Binder mutations at the surface of a DUF559 domain-containing protein

The target is a DUF559 domain-containing protein from an unclassified Caudoviricetes virus, and the sequence used may be a single domain of it. Every structure here is computed, and every binding outcome is inferred from those models without measurement.

Target sequence: MLEPYRINSQIKSPKAKRKAKSSSISKSISAKTILEAELKRVIEFVCEHRFHKTRKWRLDYFIPSLKIGIELHGGVHSNGRHTRGAGFTEDREKMNEAMIAGILVLEVTTEQVKNGKAISMIKRAIETRRHELCKDK

The starting minibinder has 92 residues: QSEYEGESEEERRARLGAARRLALVILYQFEKKPGELVWYMRGRRGILQFISDEETYTASFDKDEIRAAINVFKKYAPQHEGLIRRLELDAQ

Computed backbone of the complex, before any changes:
């Protein structure tokens, strides 16, 4: 049985930073973490993008070069505000106003992120948008 | 091996895709943060970790999932030849 293989990160710790020796915590990997890691390999993006002058709405992710917005929704088993009443109406308002502002909005679920369908759809949207912009030249 | 008996081709493709995504997550953290990337075998499974002062990210891979992780490192971190060779050894 071979010893563990180990590599230190090239990112250096700040000097004089207190070491959190006993607080190393094993963390389950979230859909958000997966999606960000995948997007990093594809295109420049920003998080928590504000698109409205007066409303405090934010898109989870935004691709500035192509004006593509991405909303990541929690599990489909949740019966939260997204399916009922005023919360549902406000979410529809938010999405419509983003589209009126010229943003192509994609809504994906955590399941779709984990099974690869989300990044596939996003890549298709990127390709389509690039072709549309190229045709106008 | 027998853990995935009766798996369809589509189910296998999805499982290997998920393994690739977990390897990408750990590589992404390794690129952003100070810490240590660790690989070792625990029985028939490979364990890939990124250990930092605040968080530890861990993924576990069976033999064909190790091959998926190898492909991630070959594509996005080819400079880590020693790690890639160790993964290839452990995937045999």
């Amino acid at each position: 049985m071979l010893e563990p293989y180990r590599i230190n990160s090239q990112i250096k710790s700040p000097k004089a930073k207190r070491k959190a020796k006993s607080s190393s915590i094993s963390k389950s990997i979230s859909a958000k973490t997966i999606l960000e890691a995948e997007l990093k390999r594809v295109i420049e993006f920003v998080c928590e993008h504000r698109f409205h002058k007066t409303r405090k709405w934010r898109l989870d992710y935004f691709i500035p070069s192509l004006k593509i917005g991405i909303e990541l929704h929690g599990g489909v088993h949740s019966n939260g505000r997204h399916t009922r009443g005023a919360g549902f109406t406000e979410d529809r308002e938010k999405m419509n106003e983003a589209m009126i502002a010229g943003i192509l909005v994609l809504e994906v679920t955590t399941e779709q992120v984990k099974n690869g369908k989300a990044i596939s759809m996003i890549k298709r949207a990127i390709e389509t948008r690039r072709h549309e912009l190229c045709k106008d030249k | 091996q027998s853990e995935y008996e009766g798996e369809s081709e589509e189910e296998r493709r999805a499982r290997l895709g998920a393994a690739r995504r977990l390897a990408l997550v750990i590589l992404y953290q390794f690129e952003k943060k100070p810490g240590e990337l660790v690989w070792y075998m625990r029985g028939r499974r490979g364990i890939l970790q990124f250990i930092s002062d605040e968080e530890t990210y861990t993924a576990s891979f069976d033999k064909d999932e190790i091959r998926a992780a190898i492909n991630v490192f070959k594509k996005y971190a080819p400079q880590h030849e020693g790690l890639i060779r160790r993964l290839e050894l452990d995937a045999q």

The site combines the target's N-terminal strand and flanking loops (L2 to S13) with a helical face (T33 to R41) and a patch around K114. The binder's first strand pairs with the target strand, while its first helix lies along the helical face. Each design mutates the baseline, the best design so far, which is initially the starting sequence.

1. When E to Y at position 31, G to M at position 82 and R to M at position 86 are introduced, the predicted complex is much weaker. No reliable pose emerges. Binder E31 forms a salt bridge with target R41, and R86 lies against target L2 and Y5 while hydrogen bonding to the E3 backbone. Neither replacement keeps the charge, although their effects cannot be separated from that of M82.

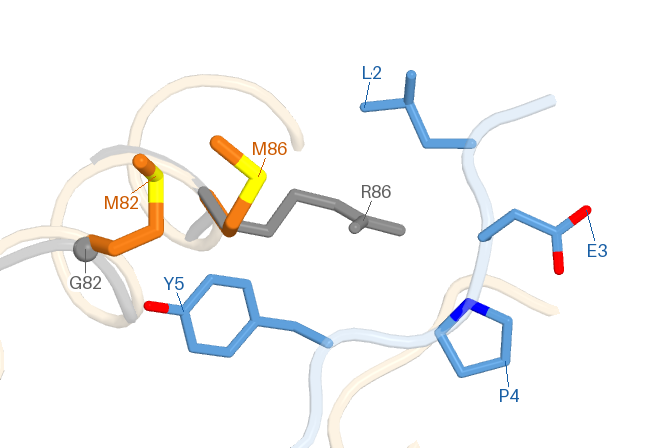
R to M at position 86 and G to M at position 82, overlaid on the earlier pose near target L2 to Y5, with old side chains gray, new ones orange and target residues blue. Dashes in these pictures mark polar contacts in a single prediction; the text follows the consensus of the predictions, so the two can differ.

2. Taken together, L to E at position 27, W to A at position 39 and E to Q at position 54 appear to strongly disfavor predicted binding. The model cannot place this binder confidently. Its W39 pairs with target Y5 through the backbone, which alanine could also do, so any harm there may come from lost bulk. L27 only grazes target R41, and E54 has no stable contact.

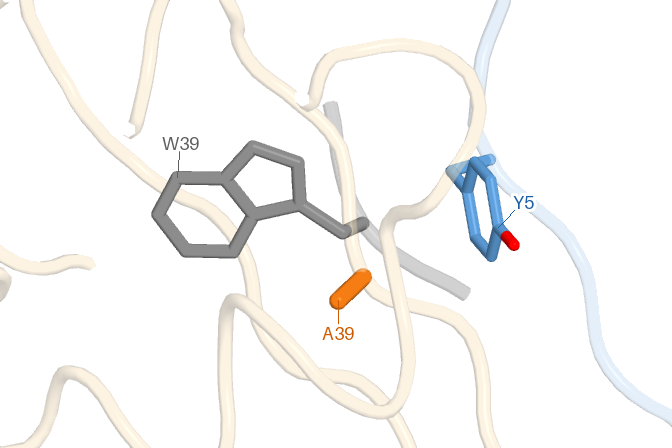
W to A at position 39, overlaid on the earlier pose beside target Y5.

3. With P to L at position 34, E to D at position 36 and Y to M at position 57, predicted affinity falls far below the baseline. The pose becomes uncertain. Binder P34 rests on target I11, K12 and S13, and E36 forms a salt bridge with target R6. A looser loop or a shorter acid could be responsible, as could the loss of Y57, which brushes target I29 and T33.

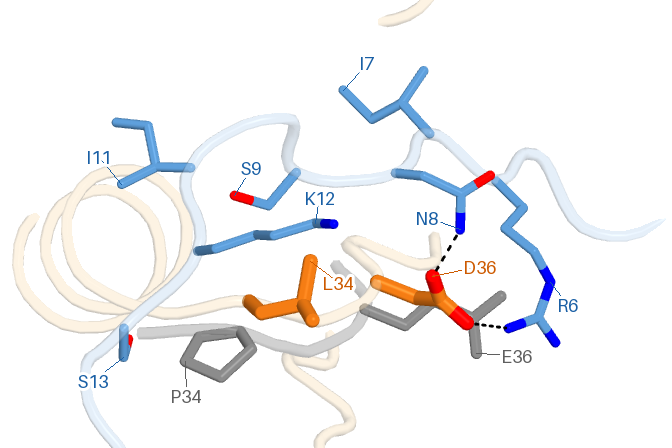
P to L at position 34 and E to D at position 36, near target R6 and I11 to S13.

4. Swapping I to D at position 51 is expected to leave a weaker binder. This second-strand residue previously had no stable contact and now forms a salt bridge with target K21. The gain does not explain the decline, but aspartate suits strands poorly and may unsettle the fold.

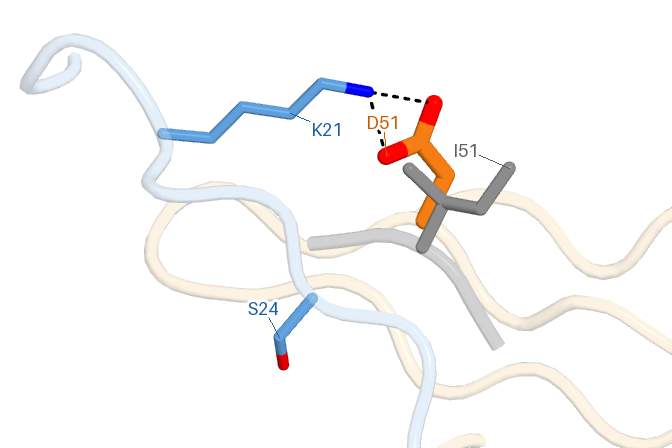
I to D at position 51, with target K21 and S24.

5. Applied to this binder, L to Q at position 37, R to K at position 42 and L to F at position 83 are predicted to benefit binding. The pose shifts, and binder Y28 and T58 gain hydrogen bonds to target E36 and S26, respectively. Yet Q37 loses its pairing with target I7, F83 loses its hold on target Y5, and K42 stays out of steady contact. The mutated residues' contacts do not account for the gain. This design becomes the baseline.

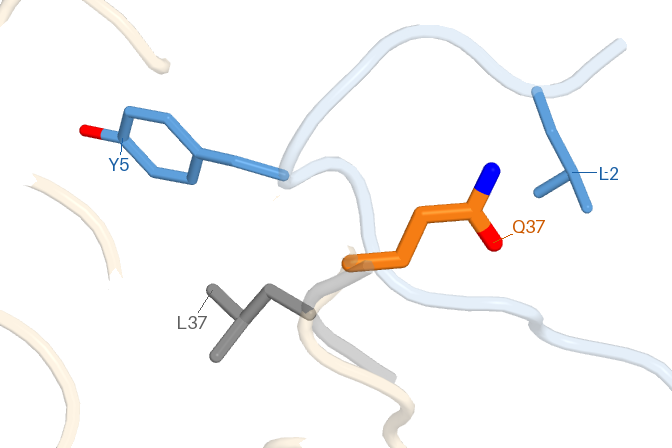
L to Q at position 37 near target L2 and Y5, with the old binder overlaid on the new pose.

6. When Y to K at position 28, E to V at position 55 and Q to H at position 79 are introduced, the modelled complex is far weaker. No dependable pose remains. Of these residues only Y28 has stable contacts, covering target E36, A37 and K40. Lysine removes the ring and brings a positive charge toward K40, making it the likeliest cause.

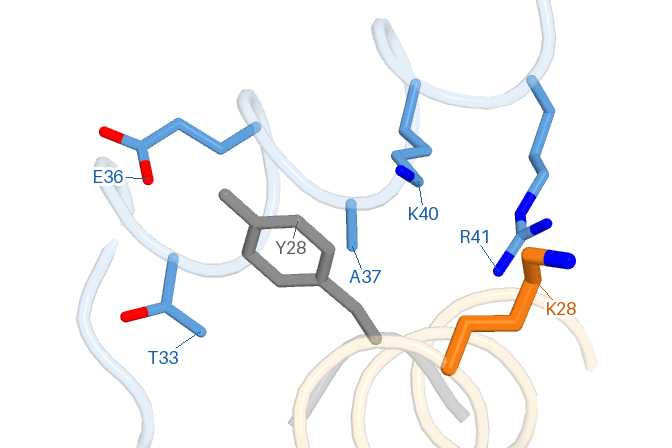
Y to K at position 28, overlaid on the earlier pose near target E36, A37 and K40.

7. Taken on its own, Y to W at position 28 appears to strongly disfavor computed binding. Tryptophan still covers target A37 and K40 but loses target E36, and the shifted pose breaks the bond from binder T58 to target S26. Aromatic character is apparently insufficient, and tyrosine's size or hydroxyl may matter.

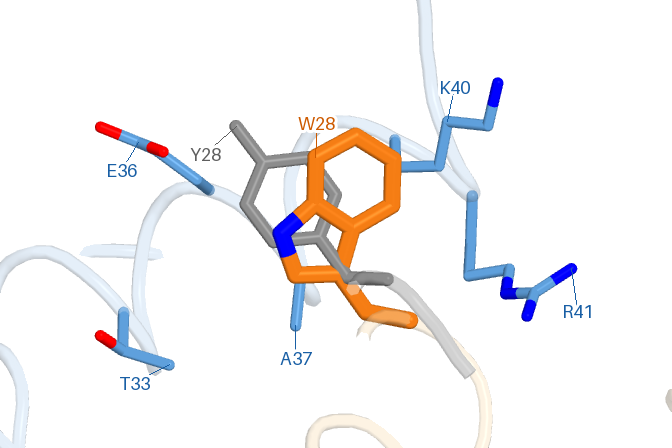
Y to W at position 28, with target E36, A37 and K40.

8. With L to F at position 27, predicted affinity drops sharply from the baseline. The leucine now sits against target R41, whereas phenylalanine yields no trustworthy pose. A rigid ring may crowd this part of the first helix.

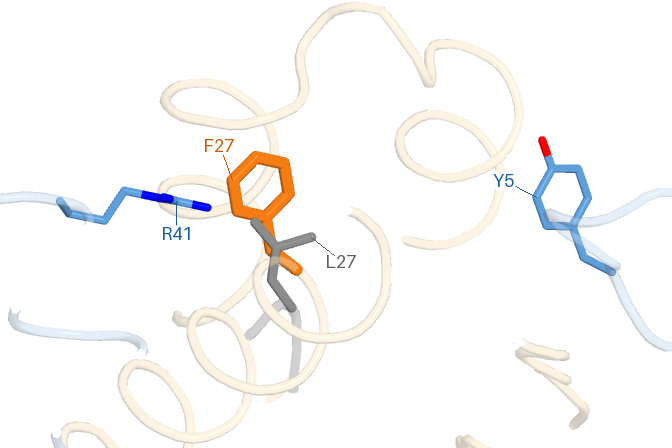
L to F at position 27, with target Y5 and R41.

9. Swapping R to D at position 21, E to V at position 36 and Y to F at position 76 is expected to leave a much weaker binder. Its placement is unresolved. Binder R21 lies against target E38 and hydrogen bonds to the K114 backbone, so aspartate would lose that bond and face a like charge. Binder Y76 touches target R41, while binder E36 has no stable contact in this baseline. None is tested separately.

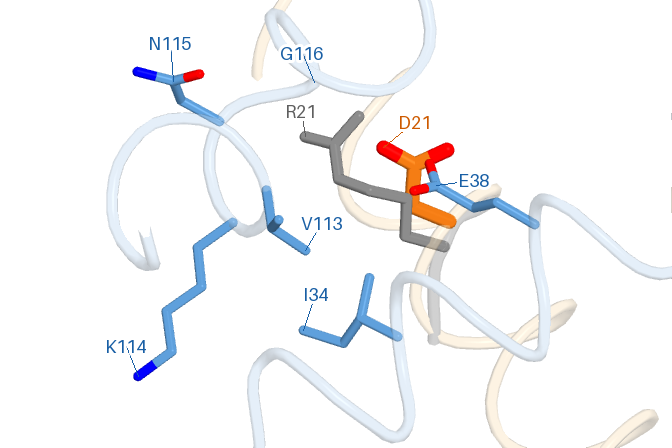
R to D at position 21, overlaid on the earlier pose near target E38 and K114.

10. Applied alone, A to V at position 68 is predicted to benefit binding. Neither side chain contacts the target steadily, so the effect is probably indirect, perhaps through packing of the second helix. In the adjusted pose, binder R21 gains target I34 and G116 and F30 regains target I7, although L24 leaves target R41. Binder Q37 and F83 also engage the target strand. This design becomes the baseline.

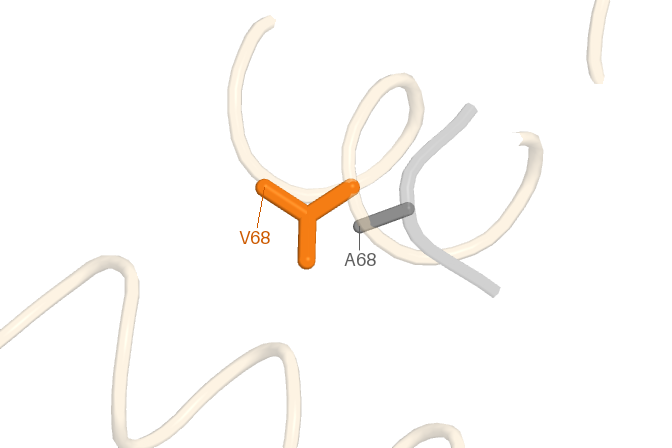
A to V at position 68, with no target residue close enough to be drawn.

11. When R to Q at position 21, Y to V at position 28 and E to Y at position 31 are introduced, the predicted complex is much weaker. No credible pose is found. The first helix gives up its arginine near target K114, its ring over target A37 and its acid opposite target R41, and any of these losses could matter.

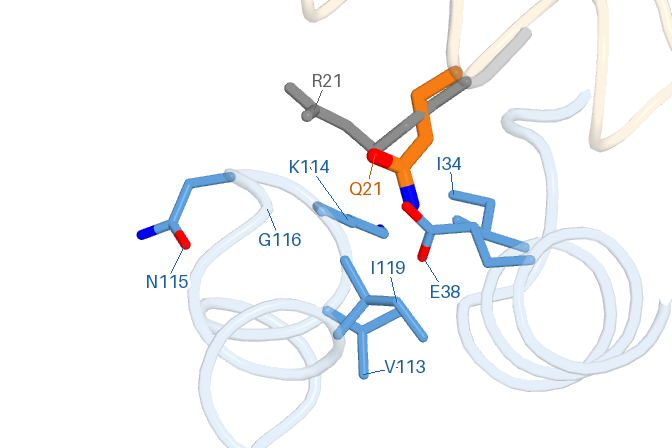
R to Q at position 21, overlaid on the earlier pose near target I34, E38 and K114.

12. Taken together, T to W at position 56, F to V at position 83 and D to R at position 90 appear to disfavor modelled binding. Binder W56 reaches target R18 and R90 makes no stable contact. V83 loses target Y5 and I7, and as the pose shifts, binder F30 and Q37 also release I7. Valine may be too short to support this cluster.

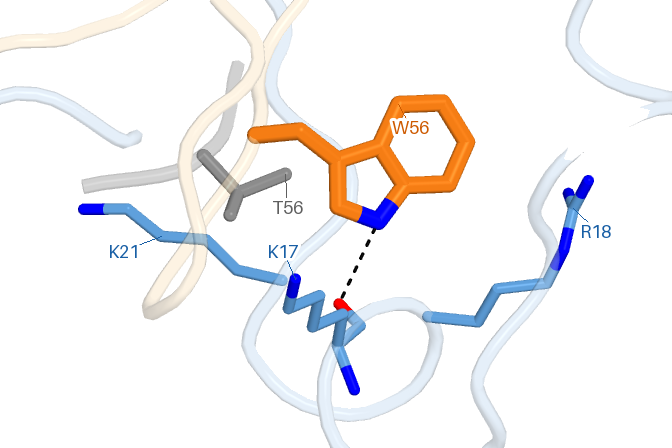
T to W at position 56 near target K17, R18 and K21, with the old binder overlaid on the new pose.

13. With E to N at position 31, predicted affinity is greatly diminished. The shorter, neutral asparagine cannot make the salt bridge to target R41, and no pose is assigned with confidence. This isolated mutation suggests that the charge pair is important, consistent with designs 1 and 11.

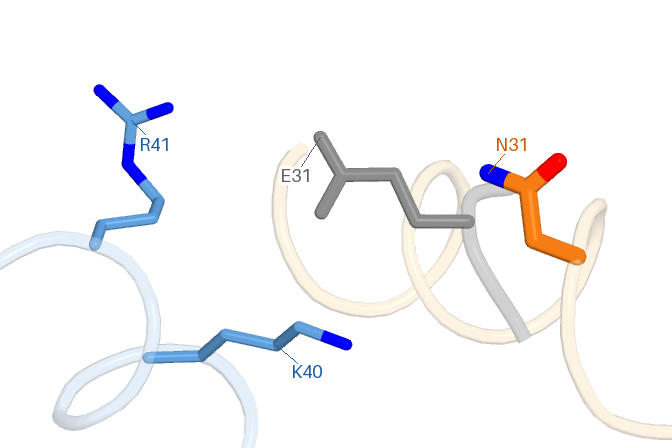
E to N at position 31, with target K40 and R41.

14. Swapping Q to L at position 37, E to K at position 81 and F to L at position 83 is expected to leave a stronger binder. The restored leucines keep their predecessors' contacts with the target strand, and K81 makes no stable contact. The pose shifts so that binder F30 engages target S9 and L24 returns to target R41, while Y28 loses its hydrogen bond to target E36. No single mutation can be credited. This design becomes the baseline.

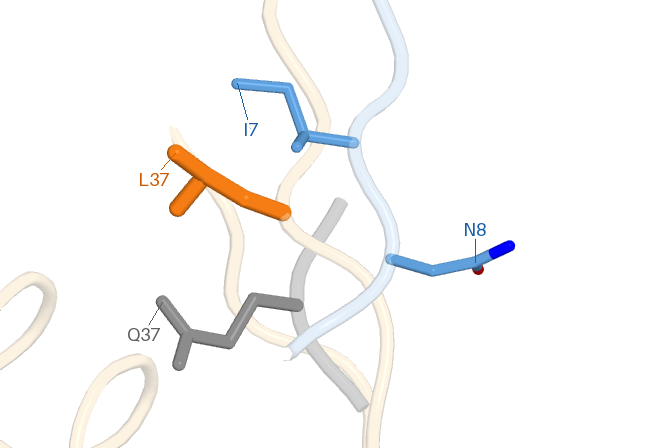
Q to L at position 37, with target I7 and N8.

15. Applied to this binder, E to P at position 31, L to W at position 37 and F to Y at position 50 are predicted to be highly detrimental to binding. The pose is again indeterminate. Proline removes the salt bridge to target R41 and may distort the helix, while tryptophan may crowd target I7. Binder F50 only skims target S9.

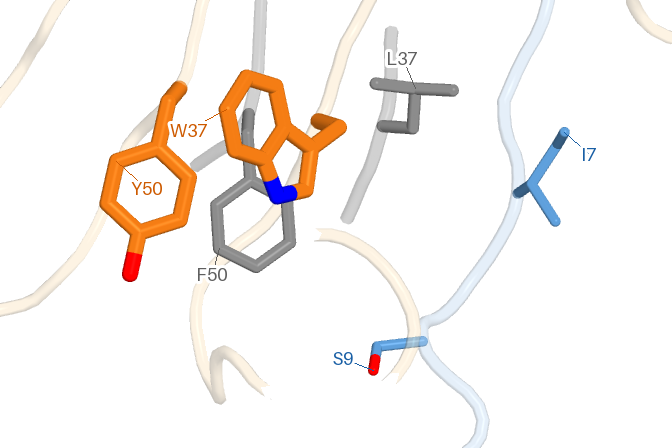
L to W at position 37 and F to Y at position 50, overlaid on the earlier pose near target I7 and S9.

16. When L to F at position 83 is introduced, the predicted complex is about as tight as before. Both residues cover target Y5 and I7 and make the same backbone hydrogen bond to Y5, although binder L24 slips off target R41. Either large hydrophobic side chain seems to serve, and the baseline keeps leucine.

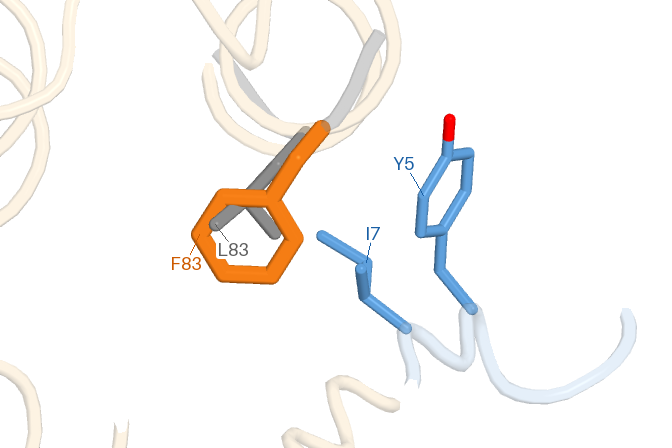
L to F at position 83, with target Y5 and I7.

17. Taken together, K to A at position 33, E to K at position 36 and F to L at position 50 appear to disfavor computed binding. Binder A33 retains its backbone bond to target S9, but F30 loses its own and L50 has no stable contact. Binder K36 replaces the salt bridge to target R6 with a like charge, a plausible cause that new contacts with target T33 and E36 do not offset.

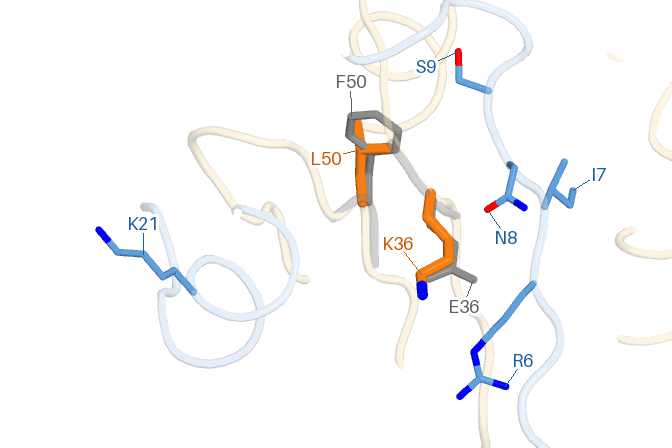
E to K at position 36 and F to L at position 50, near target R6 to S9 and K21.

Design 14 is the best overall, with a confidently modelled interface and much stronger predicted binding than the start. Its net mutations are R to K at position 42, A to V at position 68 and E to K at position 81. None contacts the target steadily, so they presumably act through the binder's own structure.

Final sequence: QSEYEGESEEERRARLGAARRLALVILYQFEKKPGELVWYMKGRRGILQFISDEETYTASFDKDEIRVAINVFKKYAPQHKGLIRRLELDAQ

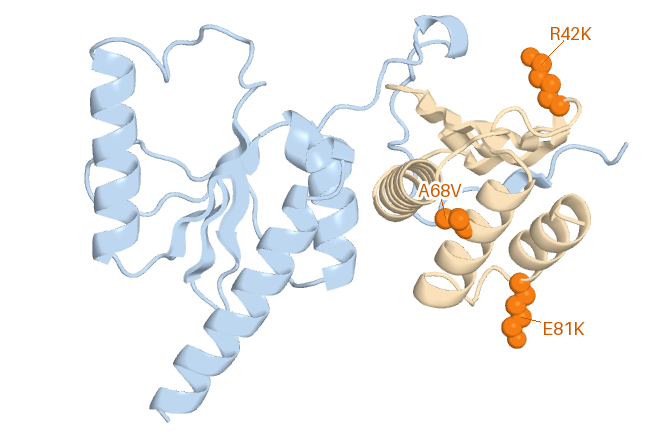
The final complex, with the target pale blue, the binder pale orange and side chains that differ from the start as orange spheres.

On the helical face, the predictions favor glutamate at binder position 31 opposite target R41, leucine at 27 and tyrosine at 28, each supported by a single mutation. With less direct evidence, they favor arginine at 21 near target E38 and K114. Along the target strand, they favor backbone pairing through binder positions 35, 37 and 39, glutamate at 36 facing target R6, and leucine or phenylalanine at 83 over target Y5 and I7. Away from the interface, valine is preferred to alanine at 68. They disfavor larger rings at 27 and 28, loss of the acid at 31 and aspartate at 51, and more tentatively lysine at 36 and valine at 83.